Side-chain replacements in an antibody Fv designed against HPr

The target was the phosphocarrier protein HPr from Planctomycetota: MPDDLEQAQREVVITNRQGLHARPVMKFVDLAMQYPCEVSVINGQQRADGKSPMEMMLLVGVPGTRLTLHARGERAAAALEALAQLIDSKFGED

The starting binder was an antibody Fv: VH: EVKLQESGAELVKPGASVKLSCKASGYSSKYAVMDWVKQRPGQGLEWIGNIFFYFGLINYNEKFKNKATLTVDTSSSTAYMQLSSLTSDDSAVYYCARFTHYEENGKIYRIVFWGQGTSVTVSS VL: DIVMTQSQKFMSTSVGDRVSITCKASQNIYKSLSWYQQKPGKSPKPLIYWVSDRHTGVPDRFTGSRSGTDFTLTISNVQSEDLADYFCEQTHLPPQTFGAGTKLELK

Structure prediction before any mutation:
């Protein structure tokens, strides 16, 4: 049933020194693609499909930026846990 | 088709360490994740943890955090699990497994591969 | 941790019967429930994912269903090769957890 789809939401903060540039964006997208759920990234009124490199590149993500991650569908909570881990590890930078 | 080939059976003494391997062959994404599962004789399955080949992420079941160490060699598509300070409770079959999915015509399919299992026997 | 309970450790059956194996989750796991078959000395064989979807090559006599946190694997027209252990697994939240298994035996 559509109303019984798993959903999850999580706030994260960009802390790597260069922020959300092309390499972190591609890592985020590639990791999100490992999960069957929909992933969205929200910065205030900006929203991006977390599986779209183009939409993710348009997000403003300087250091200190607070983002909301939202996932809907199978394994939504697990996807956000992995994505938050990636962000908290500063995308393997710094 | 992905095949998971695990290392051979181990007979070890208490207090020792052992390092098990799991090699993926066939088509395998560099973004793969390898899970490890323990099964003691006549008992159910316990998830130990998983490790991401590319992203450098490792997740442990808290029960195994001080027992198991997961590593990968991305160039050989091989995952490793080291078990330390072995006791009789560590005698089990250990599986590697890969859980993934693909999409076709708007439908998402789950794909599951299991290794053949590695028997570890800890005896005095 | 999410506890997956299979209350029946053993079930006796005859070839041709219809049997149902149950699994109860300790909290809502949505559709993140899989079923496996395991024979002695073998790895688990995937049967069902997301409650009711059959893995490739699994006969249609295997079906899965859900009512809230209660999940059921049904085997219609049981065959001798279906005699095995059956486990459920939840993948909603880590650590992933398994039921203790139900062994299907001949009468």
């Amino acid at each position: 049933m559509p109303d019984d789809l798993e959903q999850a939401q999580r706030e994260v903060v960009i802390t790597n020194r260069q922020g959300l540039h092309a390499r972190p964006v591609m890592k985020f997208v590639d990791l999100a693609m490992q999960y069957p759920c929909e992933v969205s990234v929200i910065n205030g009124q900006q929203r991006a499909d977390g599986k779209s490199p183009m939409e993710m590149m348009l997000l403003v993500g300087v250091p200190g930026t607070r983002l909301t991650l939202h996932a809907r569908g199978e394994r939504a909570a697990a996807a956000l846990e992995a994505l938050a881990q990636l962000i908290d590890s500063k995308f393997g930078e710094d | 088709e992905v095949k998971l080939q695990e290392s051979g059976a181990e007979l070890v003494k208490p207090g020792a360490s052992v390092k098990l391997s799991c090699k993926a062959s066939g088509y395998s994404s560099k973004y793969a994740v390898m899970d490890w599962v323990k099964q003691r004789p006549g008992q159910g399955l316990e998830w130990i943890g998983n490790i991401f080949f590319y992203f450098g992420l490792i997740n442990y079941n808290e029960k195994f955090k001080n027992k198991a160490t997961l590593t990968v060699d991305t160039s050989s598509s091989t995952a490793y699990m080291q078990l330390s300070s072995l006791t009789s409770d560590d005698s089990a079959v250990y599986y590697c497994a890969r859980f993934t999915h693909y999409e076709e015509n708007g439908k998402i399919y789950r794909i599951v591969f299991w290794g053949q299992g590695t028997s570890v026997t800890v005896s005095s | 941790d999410i506890v997956m309970t299979q209350s029946q450790k053993f079930m006796s059956t005859s070839v041709g019967d219809r049997v149902s194996i149950t699994c109860k989750a300790s909290q809502n796991i949505y559709k993140s429930l899989s079923w496996y078959q395991q024979k002695p000395g073998k790895s688990p064989k995937p049967l069902i994912y997301w409650v009711s979807d059959r893995h490739t090559g699994v006969p249609d006599r295997f079906t899965g269903s859900r009512s809230g946190t209660d999940f059921t694997l049904t085997i219609s027209n049981v065959q001798s090769e279906d005699l095995a252990d059956y486990f459920c697994e939840q993948t909603h939240l880590p650590p992933q957890t398994f039921g203790a298994g139900t062994k299907l035996e001949l009468k």

The site combined a helical surface of HPr, including Lys27, Asp30, Leu31, Gln34 and Gln85, with loops bearing Asp4 to Glu6, Tyr35, Pro36, Glu74 and Arg75. The heavy chain lay mainly over the helices and around Pro36, and the light chain over the acidic loops. Numbering is sequential along each chain, and residues without a heavy-chain or light-chain label belong to HPr.

All structures and binding effects described here were predicted computationally, not measured. Each variant was made from the best design so far, the incumbent, and compared with it.

The first variant put arginine in place of light-chain Ser32, a CDR-L1 residue that grazed Glu6, Glu74 and Arg75. Predicted binding was far weaker, and the starting design stayed. No reliable pose emerged, but arginine may have been too large for the space, despite the nearby acids.

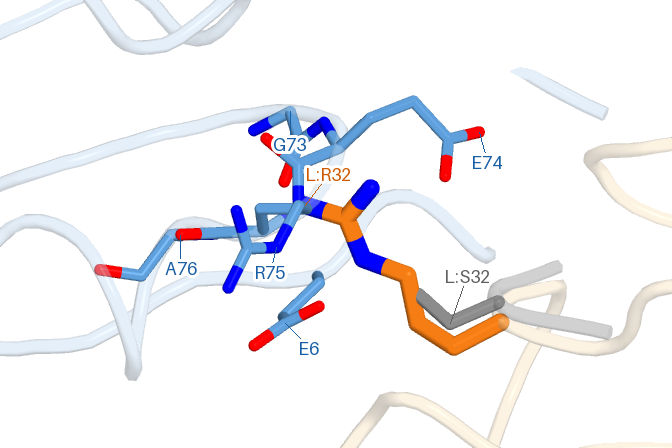
Arginine (orange) in place of light-chain Ser32 (gray), overlaid on the earlier pose near the target's Glu6, Glu74 and Arg75 (blue). Throughout, dashed lines are the polar contacts of just the one model drawn; only those that persist from model to model count as bonds in the text.

Next came valine in place of heavy-chain Tyr31 in CDR-H1, which hydrogen-bonded to Asp30 and rested against it and Gln34. The replacement was expected to help, and this variant became the incumbent. Valine made no lasting contact, but the backbone of light-chain Thr91 gained a hydrogen bond to Arg75, and light-chain Leu93 met Ala77. Removing the ring perhaps let the Fv settle better.

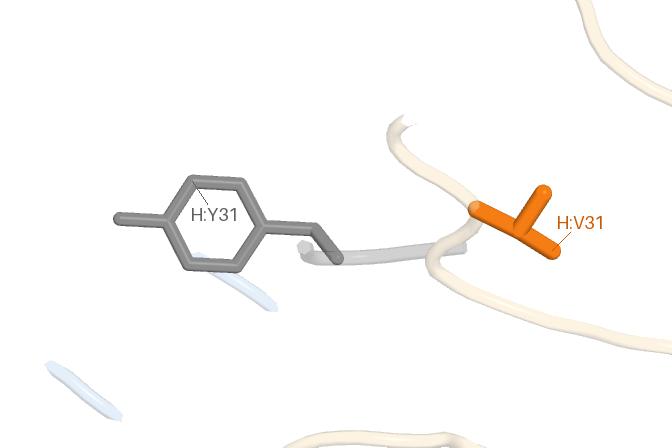
Valine in place of heavy-chain Tyr31, with the old binder overlaid on the new pose and no target residue near enough to draw.

Leucine was tried in place of light-chain Tyr30, which lay along Asp4, Leu5 and Glu6 from CDR-L1. This was expected to reduce affinity greatly. The complex could not be modelled with confidence; possibly leucine could not cover this loop as a broad, polar-tipped ring did.

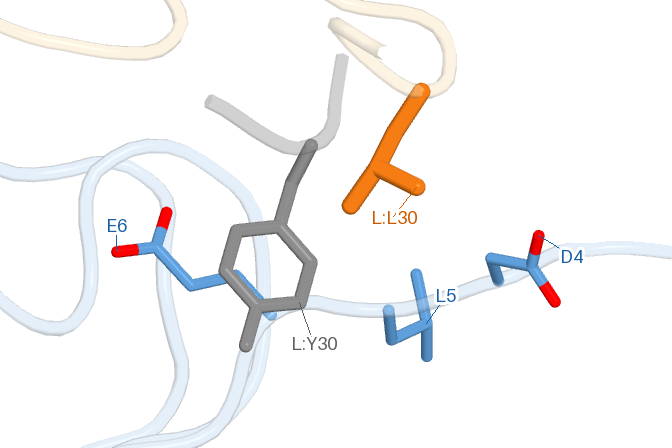
Leucine in place of light-chain Tyr30, beside Asp4, Leu5 and Glu6.

In CDR-L3, isoleucine went in place of light-chain Thr91, which leaned on Arg75 and bonded to it through the backbone. Predicted binding was stronger, and isoleucine was carried forward. Both contacts persisted, so they did not explain the gain, although a larger nonpolar side chain may have better suited the hydrocarbon stretch of Arg75.

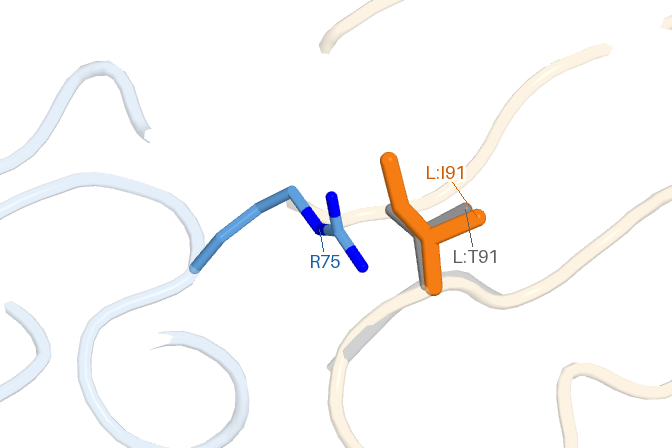
Isoleucine in place of light-chain Thr91, beside Arg75.

One variant combined glutamine in place of heavy-chain Phe52, which touched Leu31 and Gln34 from CDR-H2, with asparagine in place of light-chain Ile91, the neighbor of Arg75. The pair was expected to hurt and was dropped. Glutamine only brushed Asp30, Leu31 and Gln34, asparagine kept the Arg75 contacts, and heavy-chain Leu57 left Leu31. Lost nonpolar packing was a plausible cause, but either replacement could have been responsible.

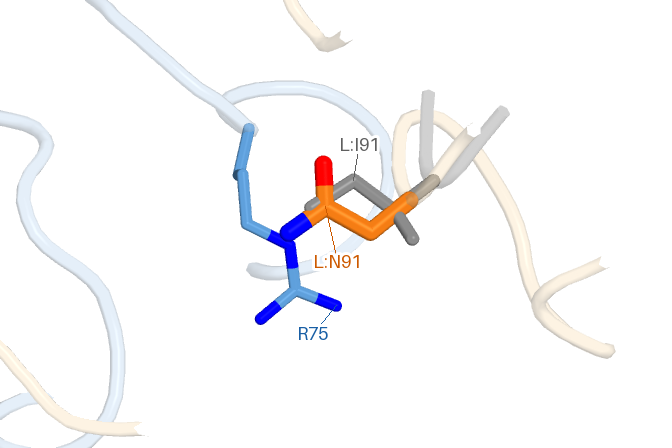
Asparagine in place of light-chain Ile91, beside Arg75.

Tyrosine was put in place of heavy-chain Phe55, a CDR-H2 ring lying on Lys27, Asp30 and Leu31. Predicted binding was about the same, so the incumbent stood. Tyrosine covered Met26, Lys27 and Asp30, suggesting that either ring could use this helix and that the hydroxyl added little.

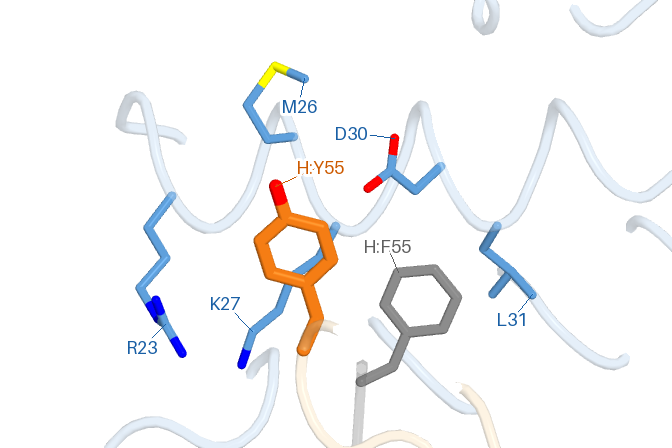
Tyrosine in place of heavy-chain Phe55, near Met26, Lys27, Asp30 and Leu31.

Another variant had phenylalanine in place of light-chain Ile91, at Arg75, and glutamine in place of light-chain Pro94, which sat against Ala78 and Glu81. Together they were expected to reduce affinity. Phenylalanine still touched Arg75 but lost the backbone hydrogen bond, and glutamine found no stable partner. Light-chain His92 lost its backbone bond with Ala78, and heavy-chain Leu57 parted from Leu31. Heavy-chain Val31 did reach Gln34, and light-chain Asn28 bonded to Asp4, but disturbance of CDR-L3 probably outweighed these additions.

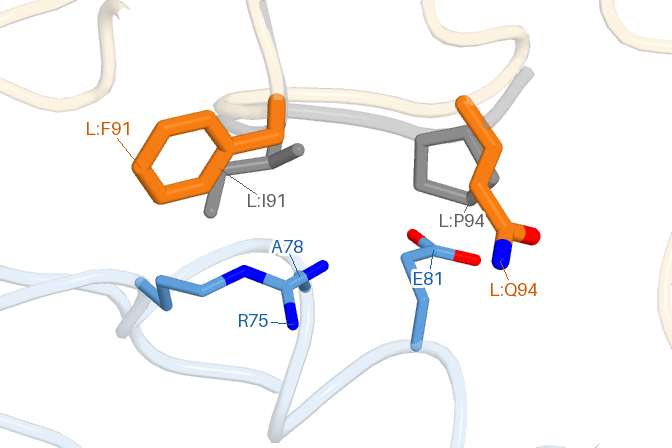
Phenylalanine in place of light-chain Ile91 and glutamine in place of light-chain Pro94, near Arg75, Ala78 and Glu81.

Arginine in place of heavy-chain Val31, which had no steady partner, was paired with glutamine in place of heavy-chain Phe52, which touched Leu31 and Gln34. This variant was expected to enhance affinity and became the incumbent. Arginine lay against Asp30 and Met33 and formed a salt bridge with Asp30, to which glutamine also hydrogen-bonded. Heavy-chain Phe55 gained Arg23 and Met26, while heavy-chain Leu57 lost Leu31. Giving the carboxylate polar partners likely helped, though neither replacement could be credited alone.

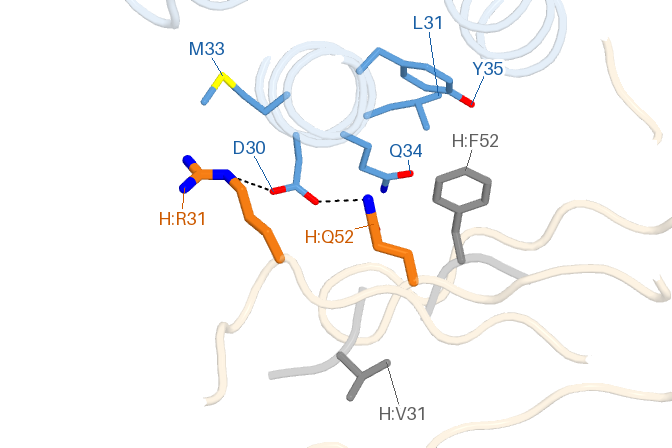
Arginine in place of heavy-chain Val31 and glutamine in place of heavy-chain Phe52, near Asp30, Leu31, Met33 and Gln34.

Threonine was then put back in place of light-chain Ile91, against Arg75. Predicted binding was weaker, and isoleucine stayed. The contacts were again unchanged, but the same preference had now appeared in two backgrounds, supporting the idea that nonpolar bulk suited this spot.

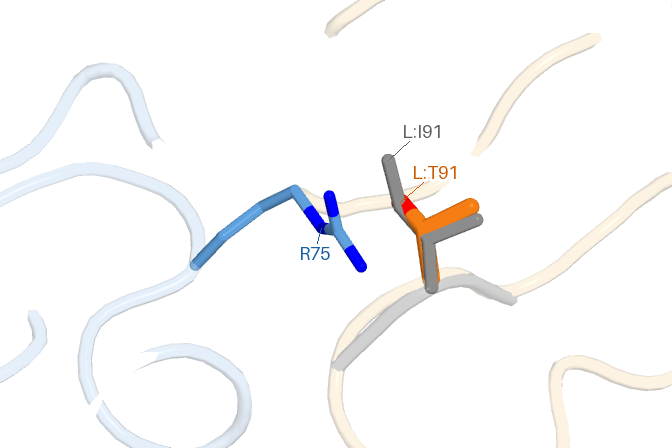
Threonine in place of light-chain Ile91, beside Arg75.

Leucine in place of light-chain Tyr30 was tried on this incumbent too, where the ring still covered Asp4, Leu5 and Glu6. It was expected to hurt badly. Once more there was no dependable pose, suggesting that gains elsewhere had not relieved the need for this ring.

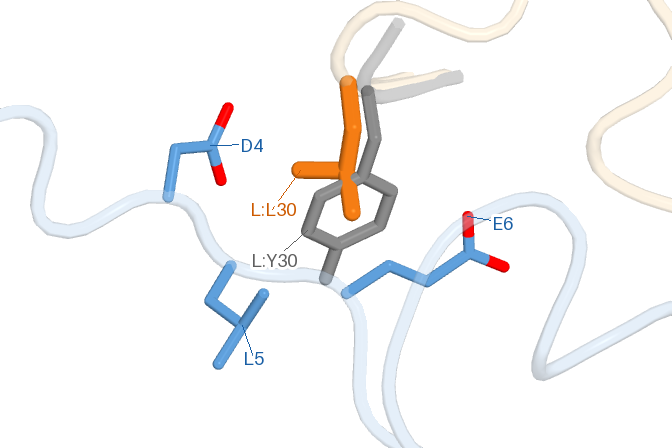
Leucine in place of light-chain Tyr30, overlaid on the earlier pose beside Asp4, Leu5 and Glu6.

Also in CDR-L1, aspartate went in place of light-chain Asn28, which hydrogen-bonded to Asp4. Predicted binding was much weaker, and the binder could not be placed reliably. Aspartate resembles asparagine in shape but trades a hydrogen-bond donor for a negative charge, which Asp4 probably repelled.

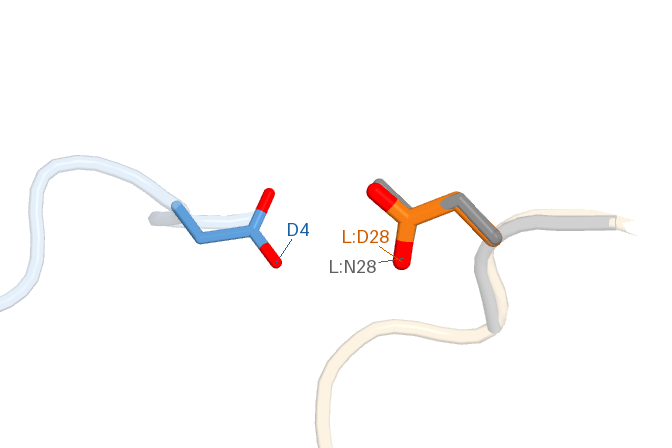
Aspartate in place of light-chain Asn28, overlaid on the earlier pose beside Asp4.

Lysine was tested in place of light-chain Pro94, the CDR-L3 residue resting on Ala78 and Glu81. The replacement was expected to reduce affinity sharply. Lysine hydrogen-bonded to Gln85 instead of pairing with Glu81, and the pose shifted. Proline's compact ring and restricted backbone may have held the loop against the helix.

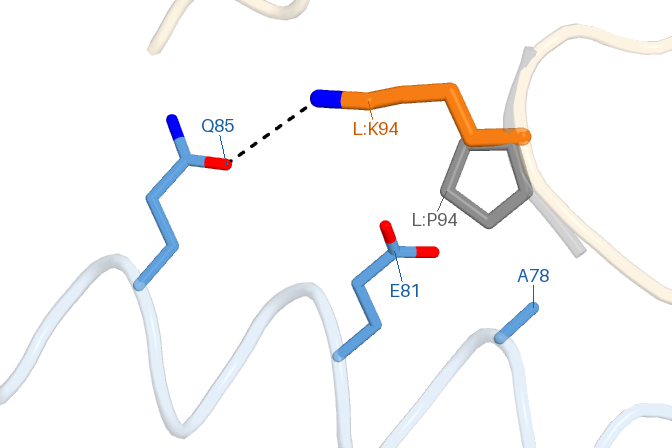
Lysine in place of light-chain Pro94, near Ala78, Glu81 and Gln85.

A further variant carried tryptophan in place of light-chain Ser32, which skimmed Glu6 and Arg75, and aspartate in place of light-chain Ile91, at Arg75. Predicted binding was far weaker, with no trustworthy pose. Crowding by tryptophan, a charge where nonpolar bulk had been favored, or both could have been the cause.

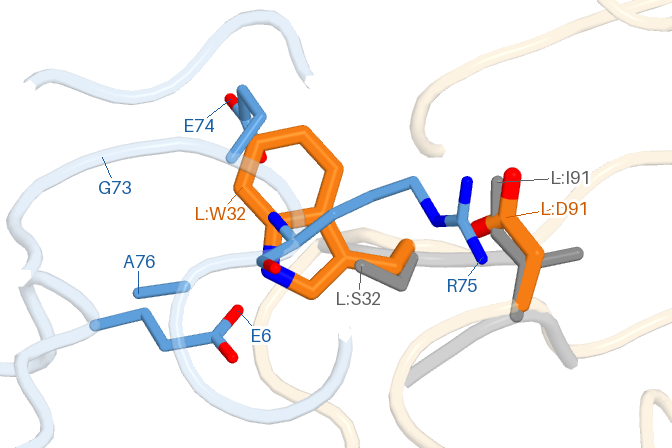
Tryptophan in place of light-chain Ser32 and aspartate in place of light-chain Ile91, overlaid on the earlier pose near Glu6, Glu74 and Arg75.

Threonines were put in place of light-chain Ile91 and light-chain Leu93, which touched Arg75 and Ala77 respectively. The combination was expected to hurt severely, and its pose was uncertain. The first replacement had cost less on its own, so losing the leucine's nonpolar contact probably added to the damage.

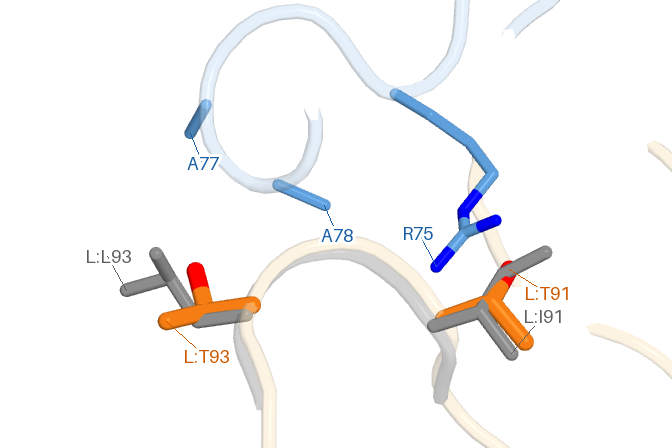
Threonines in place of light-chain Ile91 and light-chain Leu93, overlaid on the earlier pose near Arg75, Ala77 and Ala78.

Glycine in place of heavy-chain Arg31, the partner of Asp30 and Met33, came with leucine in place of light-chain Pro94, on Ala78 and Glu81. Predicted binding was weaker, and neither was kept. Glycine made a backbone hydrogen bond to Gln34, while leucine touched Glu81 and bonded to it through the backbone but missed Ala78. Both replacements could have loosened their loops, and their effects could not be separated.

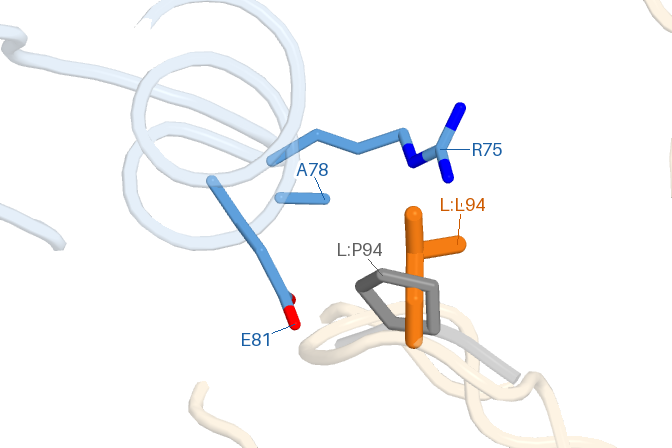
Leucine in place of light-chain Pro94, near Arg75, Ala78 and Glu81.

Glutamine was tried in place of heavy-chain Arg31, which formed the salt bridge with Asp30 and touched Met33. Expected affinity was essentially unchanged, and arginine remained. Glutamine exchanged those contacts for a backbone hydrogen bond to Gln34, implying that the salt bridge was dispensable.

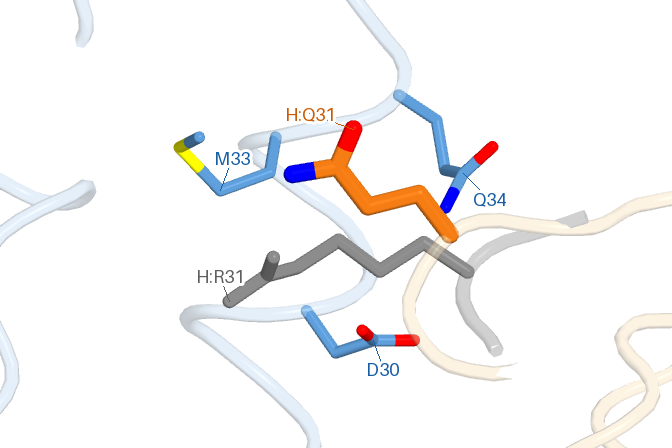
Glutamine in place of heavy-chain Arg31, near Asp30, Met33 and Gln34.

The best design overall was the remaining incumbent: VH: EVKLQESGAELVKPGASVKLSCKASGYSSKRAVMDWVKQRPGQGLEWIGNIQFYFGLINYNEKFKNKATLTVDTSSSTAYMQLSSLTSDDSAVYYCARFTHYEENGKIYRIVFWGQGTSVTVSS VL: DIVMTQSQKFMSTSVGDRVSITCKASQNIYKSLSWYQQKPGKSPKPLIYWVSDRHTGVPDRFTGSRSGTDFTLTISNVQSEDLADYFCEQIHLPPQTFGAGTKLELK

It carried arginine in place of heavy-chain Tyr31, glutamine in place of heavy-chain Phe52 and isoleucine in place of light-chain Thr91. Its predicted binding was far stronger than that of the start, and its interface was modelled confidently, although heavy-chain Arg110 lay near the like charge of Arg75.

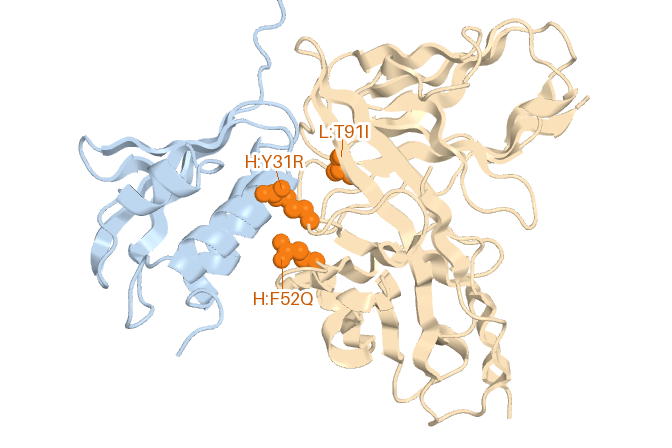
The final complex, with HPr pale blue, the binder pale orange and the side chains that differ from the start as orange spheres.

At the acidic loop from Asp4 to Glu6, the predictions favored the ring of light-chain Tyr30, the neutral amide of light-chain Asn28 and the small side chain of light-chain Ser32. From Arg75 to Glu81 they favored moderately sized nonpolar residues: light-chain Ile91, light-chain Pro94 and probably light-chain Leu93. On the helix around Asp30 they accepted phenylalanine or tyrosine at heavy-chain position 55, and favored heavy-chain Gln52 together with arginine or glutamine at heavy-chain position 31.

Other modelled contacts were never varied. These included salt bridges from light-chain Arg66 to Asp4 and from light-chain Lys31 to Glu74, hydrogen bonds from light-chain His92 to Glu6 and Ala78, and packing around Pro36 by light-chain Trp50, heavy-chain His101 and heavy-chain Ile108. The predictions argued against negative charge facing Asp4, bulk at light-chain position 32, and giving up light-chain Tyr30 or light-chain Pro94.